The target, ribosome hibernation promoting factor: MKVTIQSIHFTAADRLKSYIQKKCDKLDQFFDRIIEGTVVLKVQQEVKNANKHVEIKLMVPGDLLIAKEEAKTFEAAVDLATDKLKLQLKKYKEKIRSREAI

The starting binder, a nanobody (VHH): QVQLQESGGGLVQPGGSLRLSCAASGSISSINTMGWYRQAPGKQRELVAAISSTGITMYADSVKGRFTISRDNAKNTVYLQMNSLKPEDTAVYYCTAGDRRTLVLYWGQGTQVTVSS

In silico complex, binder last:
Amino acid sequence: MKVTIQSIHFTAADRLKSYIQKKCDKLDQFFDRIIEGTVVLKVQQEVKNANKHVEIKLMVPGDLLIAKEEAKTFEAAVDLATDKLKLQLKKYKEKIRSREAI
Amino acid sequence: QVQLQESGGGLVQPGGSLRLSCAASGSISSINTMGWYRQAPGKQRELVAAISSTGITMYADSVKGRFTISRDNAKNTVYLQMNSLKPEDTAVYYCTAGDRRTLVLYWGQGTQVTVSS
């Protein structure tokens, strides 16, 4: 999927950007109609521990899905956020399948 | 069928403001997302902003802080308030509406926005 990555007041390393892209691309396995996504990376300066904040939004034809997570690393926060979105996409797909069966 | 009627485009000076409106009508009971795309000459169409029925918003980086999307669910109308307009905002702006049931994305005819001194 197309993913736009924004880092707030810092420059994200290419390895992190590639990691984010790969994790988001795997979400296409759970719903094939994802239009695009945005990822916002921020360091929460007022948080003593686990201060890497990630927000991921996904556009699907009939909804906007969001996950926000914080962790000690951006990669860990991305893992948590994509896991949350995976569940939302599965629920969304199941609702569509159930309506078709009826 | 869903019909999208856009209004509010035009010519404006740099630093100026415009407000776009788009009303959805027809078979709209399952319309959940609404939004705006734009296409400048020689460029690919790009998302500007989108909003869900529950108020979740999504913005392109290039317009964040300058543009505001809002909607009136009772009127099935989406608005785009465009402030601090720049020449690079010049494009045809398309309204979109997404049907949650059919997963169809509907498109308006487009309205021209021109930012020029």

The site centred on target residues K57 to I66, where two strands are joined by a turn at P61 and G62. This stretch offered the hydrophobic side chains of M59 and L64, accessible backbone at the turn, and the acidic D63. Residues are numbered sequentially along each chain, without an antibody numbering scheme.

In the nanobody's CDR1, N32 and T33 formed hydrogen bonds around the turn. Framework residues Y37 and L47, together with A50, S52, I56 and M58 of CDR2, covered the target's M59 and L64 patch. In CDR3, R100 made a salt bridge with target D63, while L103 rested against target F31, Y92 and I96. All structures and binding changes described here were computed, and none was checked by measurement.

Each candidate was compared with the reference, meaning the best design up to that point. The first carried I51Q in CDR2 and was predicted to be neutral. Isoleucine and glutamine both only grazed target L64, so replacing a hydrophobic side chain with an amide probably gave up little at the interface. The starting design remained the reference.

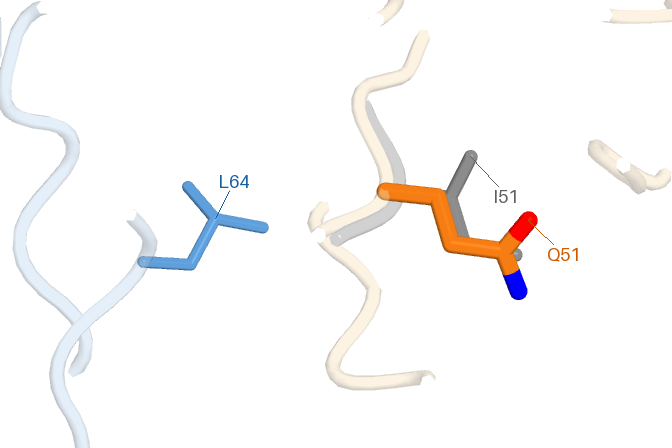
Binder swap I51Q beside target L64, with the old side chain in gray, the new one in orange and the target in blue. The close-ups each come from a single predicted structure, whose polar contacts are dashed; a bond that most other predictions lack is treated as absent in the text.

T33L, in CDR1, gave a predicted gain. Threonine had hydrogen-bonded to the backbone of target P61 and lain against G62 and D63. Leucine lost the bond but kept the other two contacts and extended to target M59 and L64. Covering these hydrophobic side chains plausibly outweighed a polar interaction that water could also supply. The candidate became the reference.

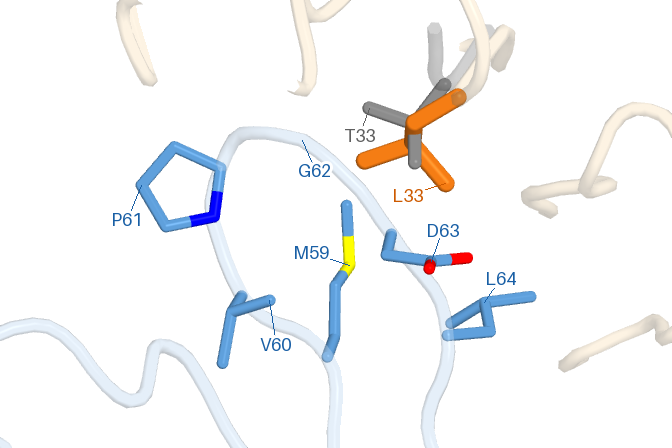
Binder swap T33L with target residues M59 through L64.

Arginine at the same position, L33R, ranked lower. It kept leucine's partners, added target P61 and formed a hydrogen bond to the backbone of target V60. However, binder Y37 and A50 both lost contact with target M59. A long, charged side chain may have been a poor fit beside this hydrophobic patch, despite the extra bond.

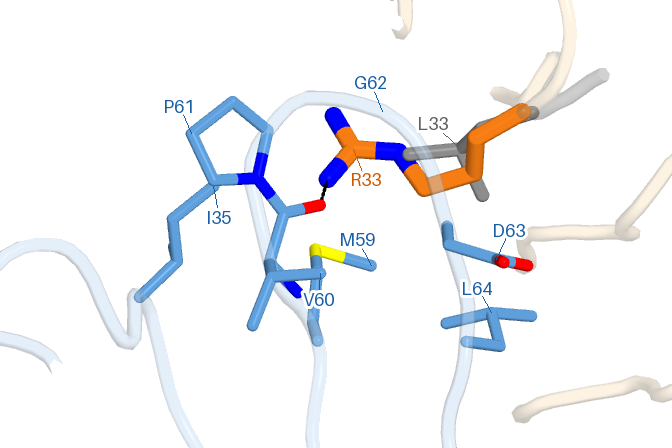
Binder swap L33R with target I35 and M59 through L64.

L33F was expected to reduce affinity sharply. Phenylalanine reached target P61 but no longer met L64, and binder A50 again parted from target M59. A new hydrogen bond between binder Y37 and target E36 did not rescue the candidate. Hydrophobic character alone seemed insufficient, perhaps because a rigid ring could not settle where leucine did. L33 stayed.

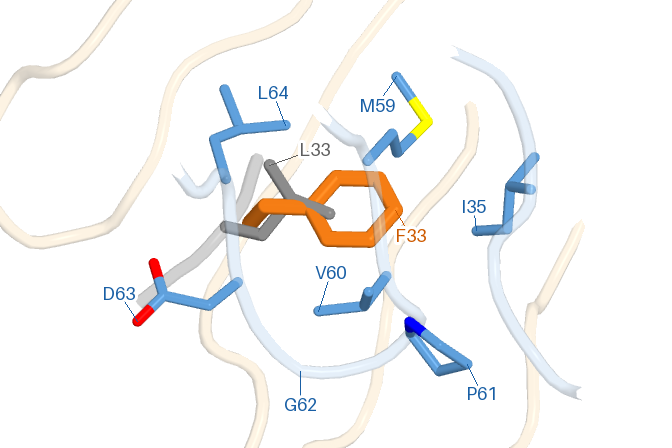
Binder swap L33F with target I35 and M59 through L64.

In CDR2, S52N was predicted to be beneficial. Serine had sat at the limit of contact with target D63 and L64, whereas asparagine formed a hydrogen bond to D63. Its amide reaches farther than a serine hydroxyl and is a good donor to a carboxylate, which likely explained the gain. N52 joined L33 in the reference.

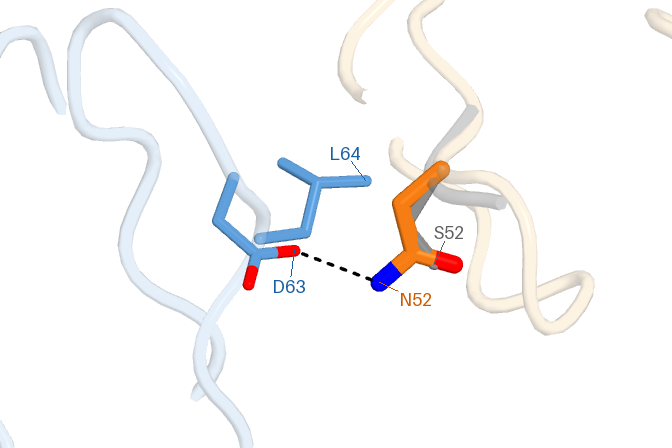
Binder swap S52N beside target D63 and L64.

The double swap N52V/M58I produced a predicted loss and was dropped. Valine lay against target D63 and L64 but could not supply asparagine's hydrogen bond. At binder position 58, methionine had spanned target T38, K57, L58, M59 and L64, of which the shorter isoleucine retained only T38 and L64. Either the missing bond or the reduced reach could have been responsible, since neither swap was tried alone.

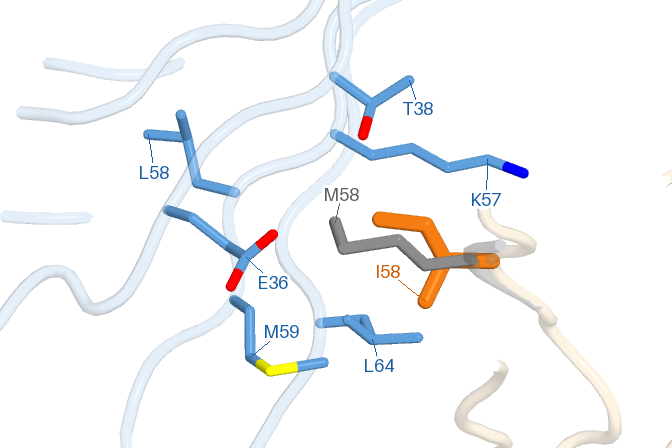
Binder swap M58I with target E36, T38, K57, L58, M59 and L64.

G98A, in CDR3, was predicted to be harmful. Like glycine, alanine only skimmed target P61 and G62. Farther away, binder Y37 and A50 lost target M59, and binder L47 lost target E36. Glycine fits tight spaces and allows backbone angles that other residues resist, so even one added methyl group may have altered the loop and the seating of the nanobody. Glycine was kept.

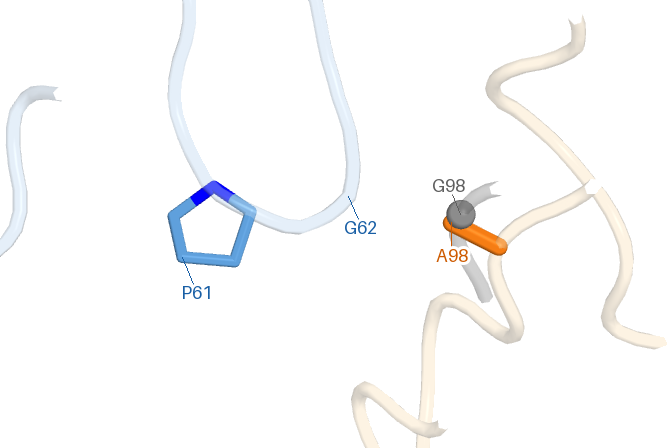
Binder swap G98A near target P61 and G62.

Y59K, in CDR2, left the ranking about the same. The tyrosine had been only marginally in touch with target T38, and lysine found no lasting partner. This position apparently contributed little to the interface, which would explain its tolerance of a new charge. The reference did not change.

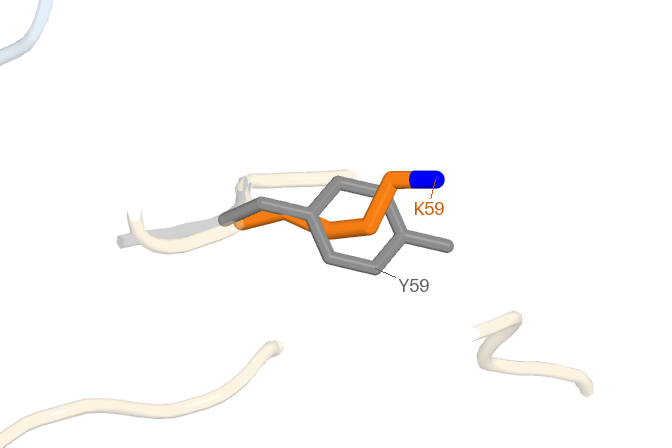
Binder swap Y59K, with no target residue near enough to be drawn.

The next candidate, N32D/G98S, brought a large predicted loss. Binder N32 had formed hydrogen bonds to target D63 and the backbone of G62. Aspartate made neither, consistent with its lack of a side-chain donor and possible repulsion from D63. Serine at binder position 98 gained a bond to the backbone of target P61, but binder Y37, L47 and A50 lost the same contacts as with G98A. Both swaps may have contributed, and neither was carried forward.

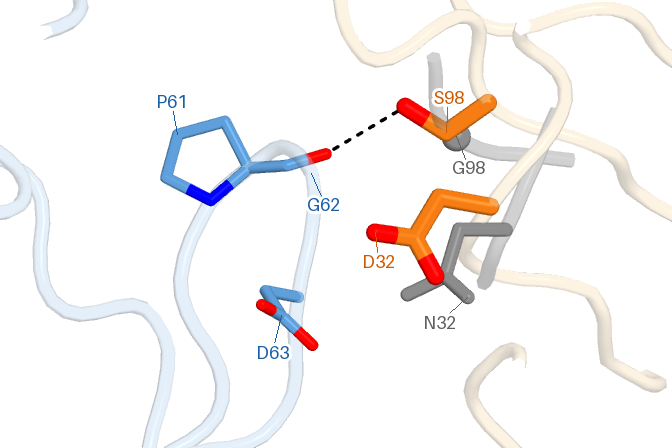
Binder swaps N32D/G98S around target P61, G62 and D63.

T57S, in CDR2, was predicted to be harmless. This residue bonded to target K57 through its own backbone, and serine did so just as threonine had. A main-chain interaction can often survive a small side-chain change such as the removal of a methyl group. With no advantage to serine, the reference kept threonine.

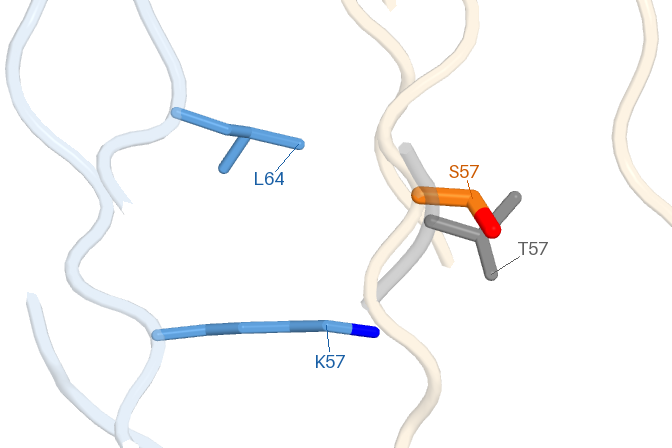
Binder swap T57S with target K57 and L64.

In CDR3, R101G ranked about level with the reference and was not adopted. Arginine had only brushed target R99. Glycine made a backbone hydrogen bond to target Y92, while binder L103 lost its contact with that tyrosine. The long side chain seemed dispensable, and the small rearrangements may have cancelled out.

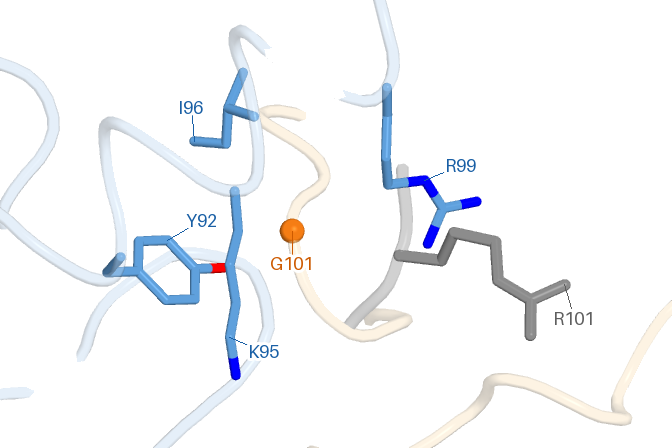
Binder swap R101G near target Y92, K95, I96 and R99.

L33V/I56V was predicted to be strongly deleterious. At binder position 33, valine still met target G62, D63 and L64 but fell short of M59. At position 56, valine kept target L64 and added I66. Elsewhere, binder L105 came away from target P61. The shortened reach at 33 was a plausible cause, although the paired swaps prevented a firm assignment. Both were discarded.

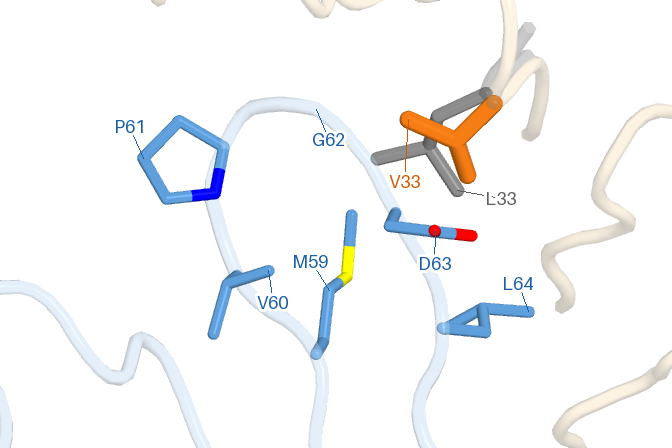
Binder swap L33V with target residues M59 through L64.

The single swap L33I also ranked lower. Isoleucine touched the same target residues as leucine, namely M59, G62, D63 and L64, while target L64 traded a contact with binder A50 for one with N52. These contacts did not explain the loss. Branching next to the backbone may simply have fitted less comfortably, and leucine was retained.

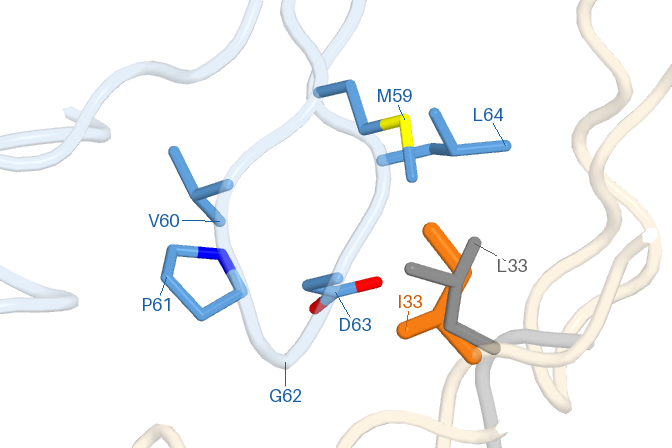
Binder swap L33I with target residues M59 through L64.

Two CDR3 swaps together, D99S/L105I, were expected to enhance affinity. Locally, little changed: aspartate had grazed target P61 and G62, serine grazed G62 and Y92, and both side chains at binder position 105 rested on target P61.

Elsewhere, binder L33 gained a main-chain hydrogen bond with the backbone of target G62, binder I56 met target I66, and binder T102 met target E100. In exchange, binder A50 and M58 lost target L64 and L58, respectively, and the backbone of binder L103 lost its bond to target R33. Removing a charge and reshaping a side chain may have let the loops settle better, but neither swap could be credited separately. Both entered the reference.

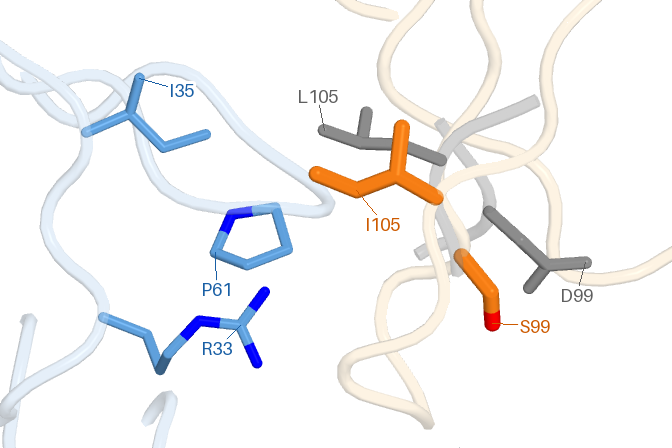
Binder swaps D99S/L105I with target R33, I35 and P61.

On this background, G98W ranked far lower. Tryptophan pressed against target I35, P61 and G62, where glycine had made almost no contact. Yet the backbone bond between binder L33 and target G62 disappeared, as did the contacts of binder Y37 with target M59 and binder L47 with target E36. The bulky ring probably acted as a wedge, gaining its own contacts at the expense of the surrounding interface. It was rejected.

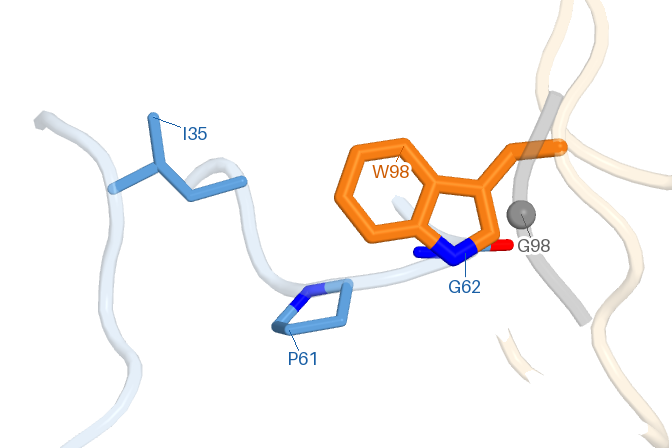
Binder swap G98W with target I35, P61 and G62.

L103V, in CDR3, was expected to leave affinity essentially unchanged. Leucine had lain among target F31, R33, I96 and A101. Valine kept R33 and I96 and picked up P61, while binder T102 lost target E100. This part of the site seemed able to accommodate a smaller hydrophobic residue, though the reference kept leucine.

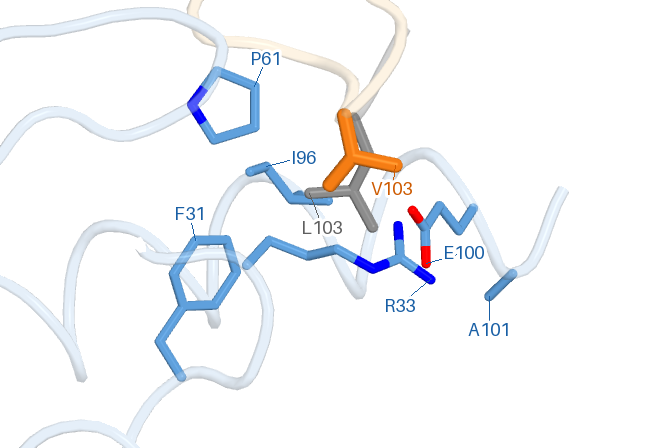
Binder swap L103V among target F31, R33, P61, I96, E100 and A101.

Back in CDR2, I56L was predicted to be neutral and was not taken up. Leucine preserved isoleucine's contacts with target L64 and I66 but lost K57, and binder N52 lost a hydrogen bond to the backbone of target L64. Continued cover of the two hydrophobic side chains may have been enough to maintain the fit.

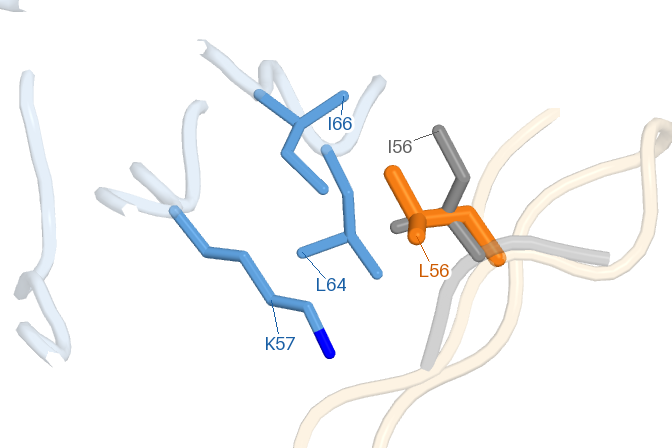
Binder swap I56L beside target K57, L64 and I66.

The best design overall therefore carried T33L/S52N/D99S/L105I. It ranked far higher than the starting nanobody, and its interface was predicted with confidence.

Its sequence: QVQLQESGGGLVQPGGSLRLSCAASGSISSINLMGWYRQAPGKQRELVAAINSTGITMYADSVKGRFTISRDNAKNTVYLQMNSLKPEDTAVYYCTAGSRRTLVIYWGQGTQVTVSS

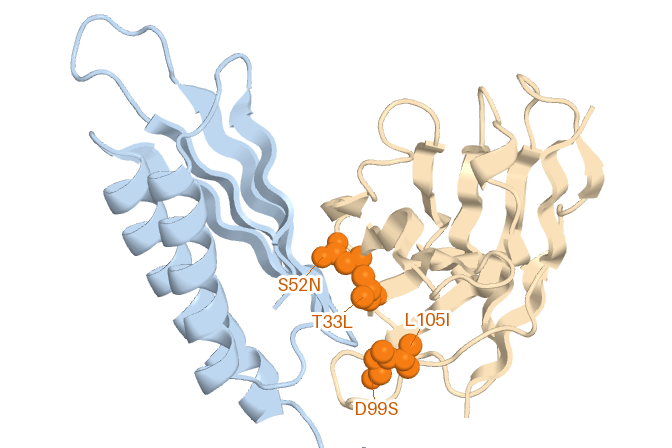
The whole final complex, with the target in pale blue, the binder in pale orange and the side chains that differ from the start as orange spheres.

Against this target, the predictions favored a binder that covered the hydrophobic M59 and L64 while offering hydrogen bonds to G62 and D63. Binder position 33 linked these features, and leucine suited it best among the residues tried. Asparagines at binder positions 32 and 52 supplied neutral donors to target D63. Around them, binder Y37, L47, A50 and the long, flexible M58 enclosed target M59, with isoleucine or leucine at 56 covering target L64 and I66. In CDR3, the predictions favored glycine at 98 and the pairing of S99 with I105, and accepted leucine or valine at 103. Binder positions 51, 57, 59 and 101 each tolerated the one swap tried, without benefit.

The predictions argued against a charged, aromatic or beta-branched side chain at binder position 33, and against adding a side chain at 98. Less directly, because the swaps came in pairs, they also argued against removing the donors at 32 and 52 or shortening M58. Above all, they favored keeping target M59 covered, since every candidate that lost a contact with it ranked lower, whatever it gained elsewhere.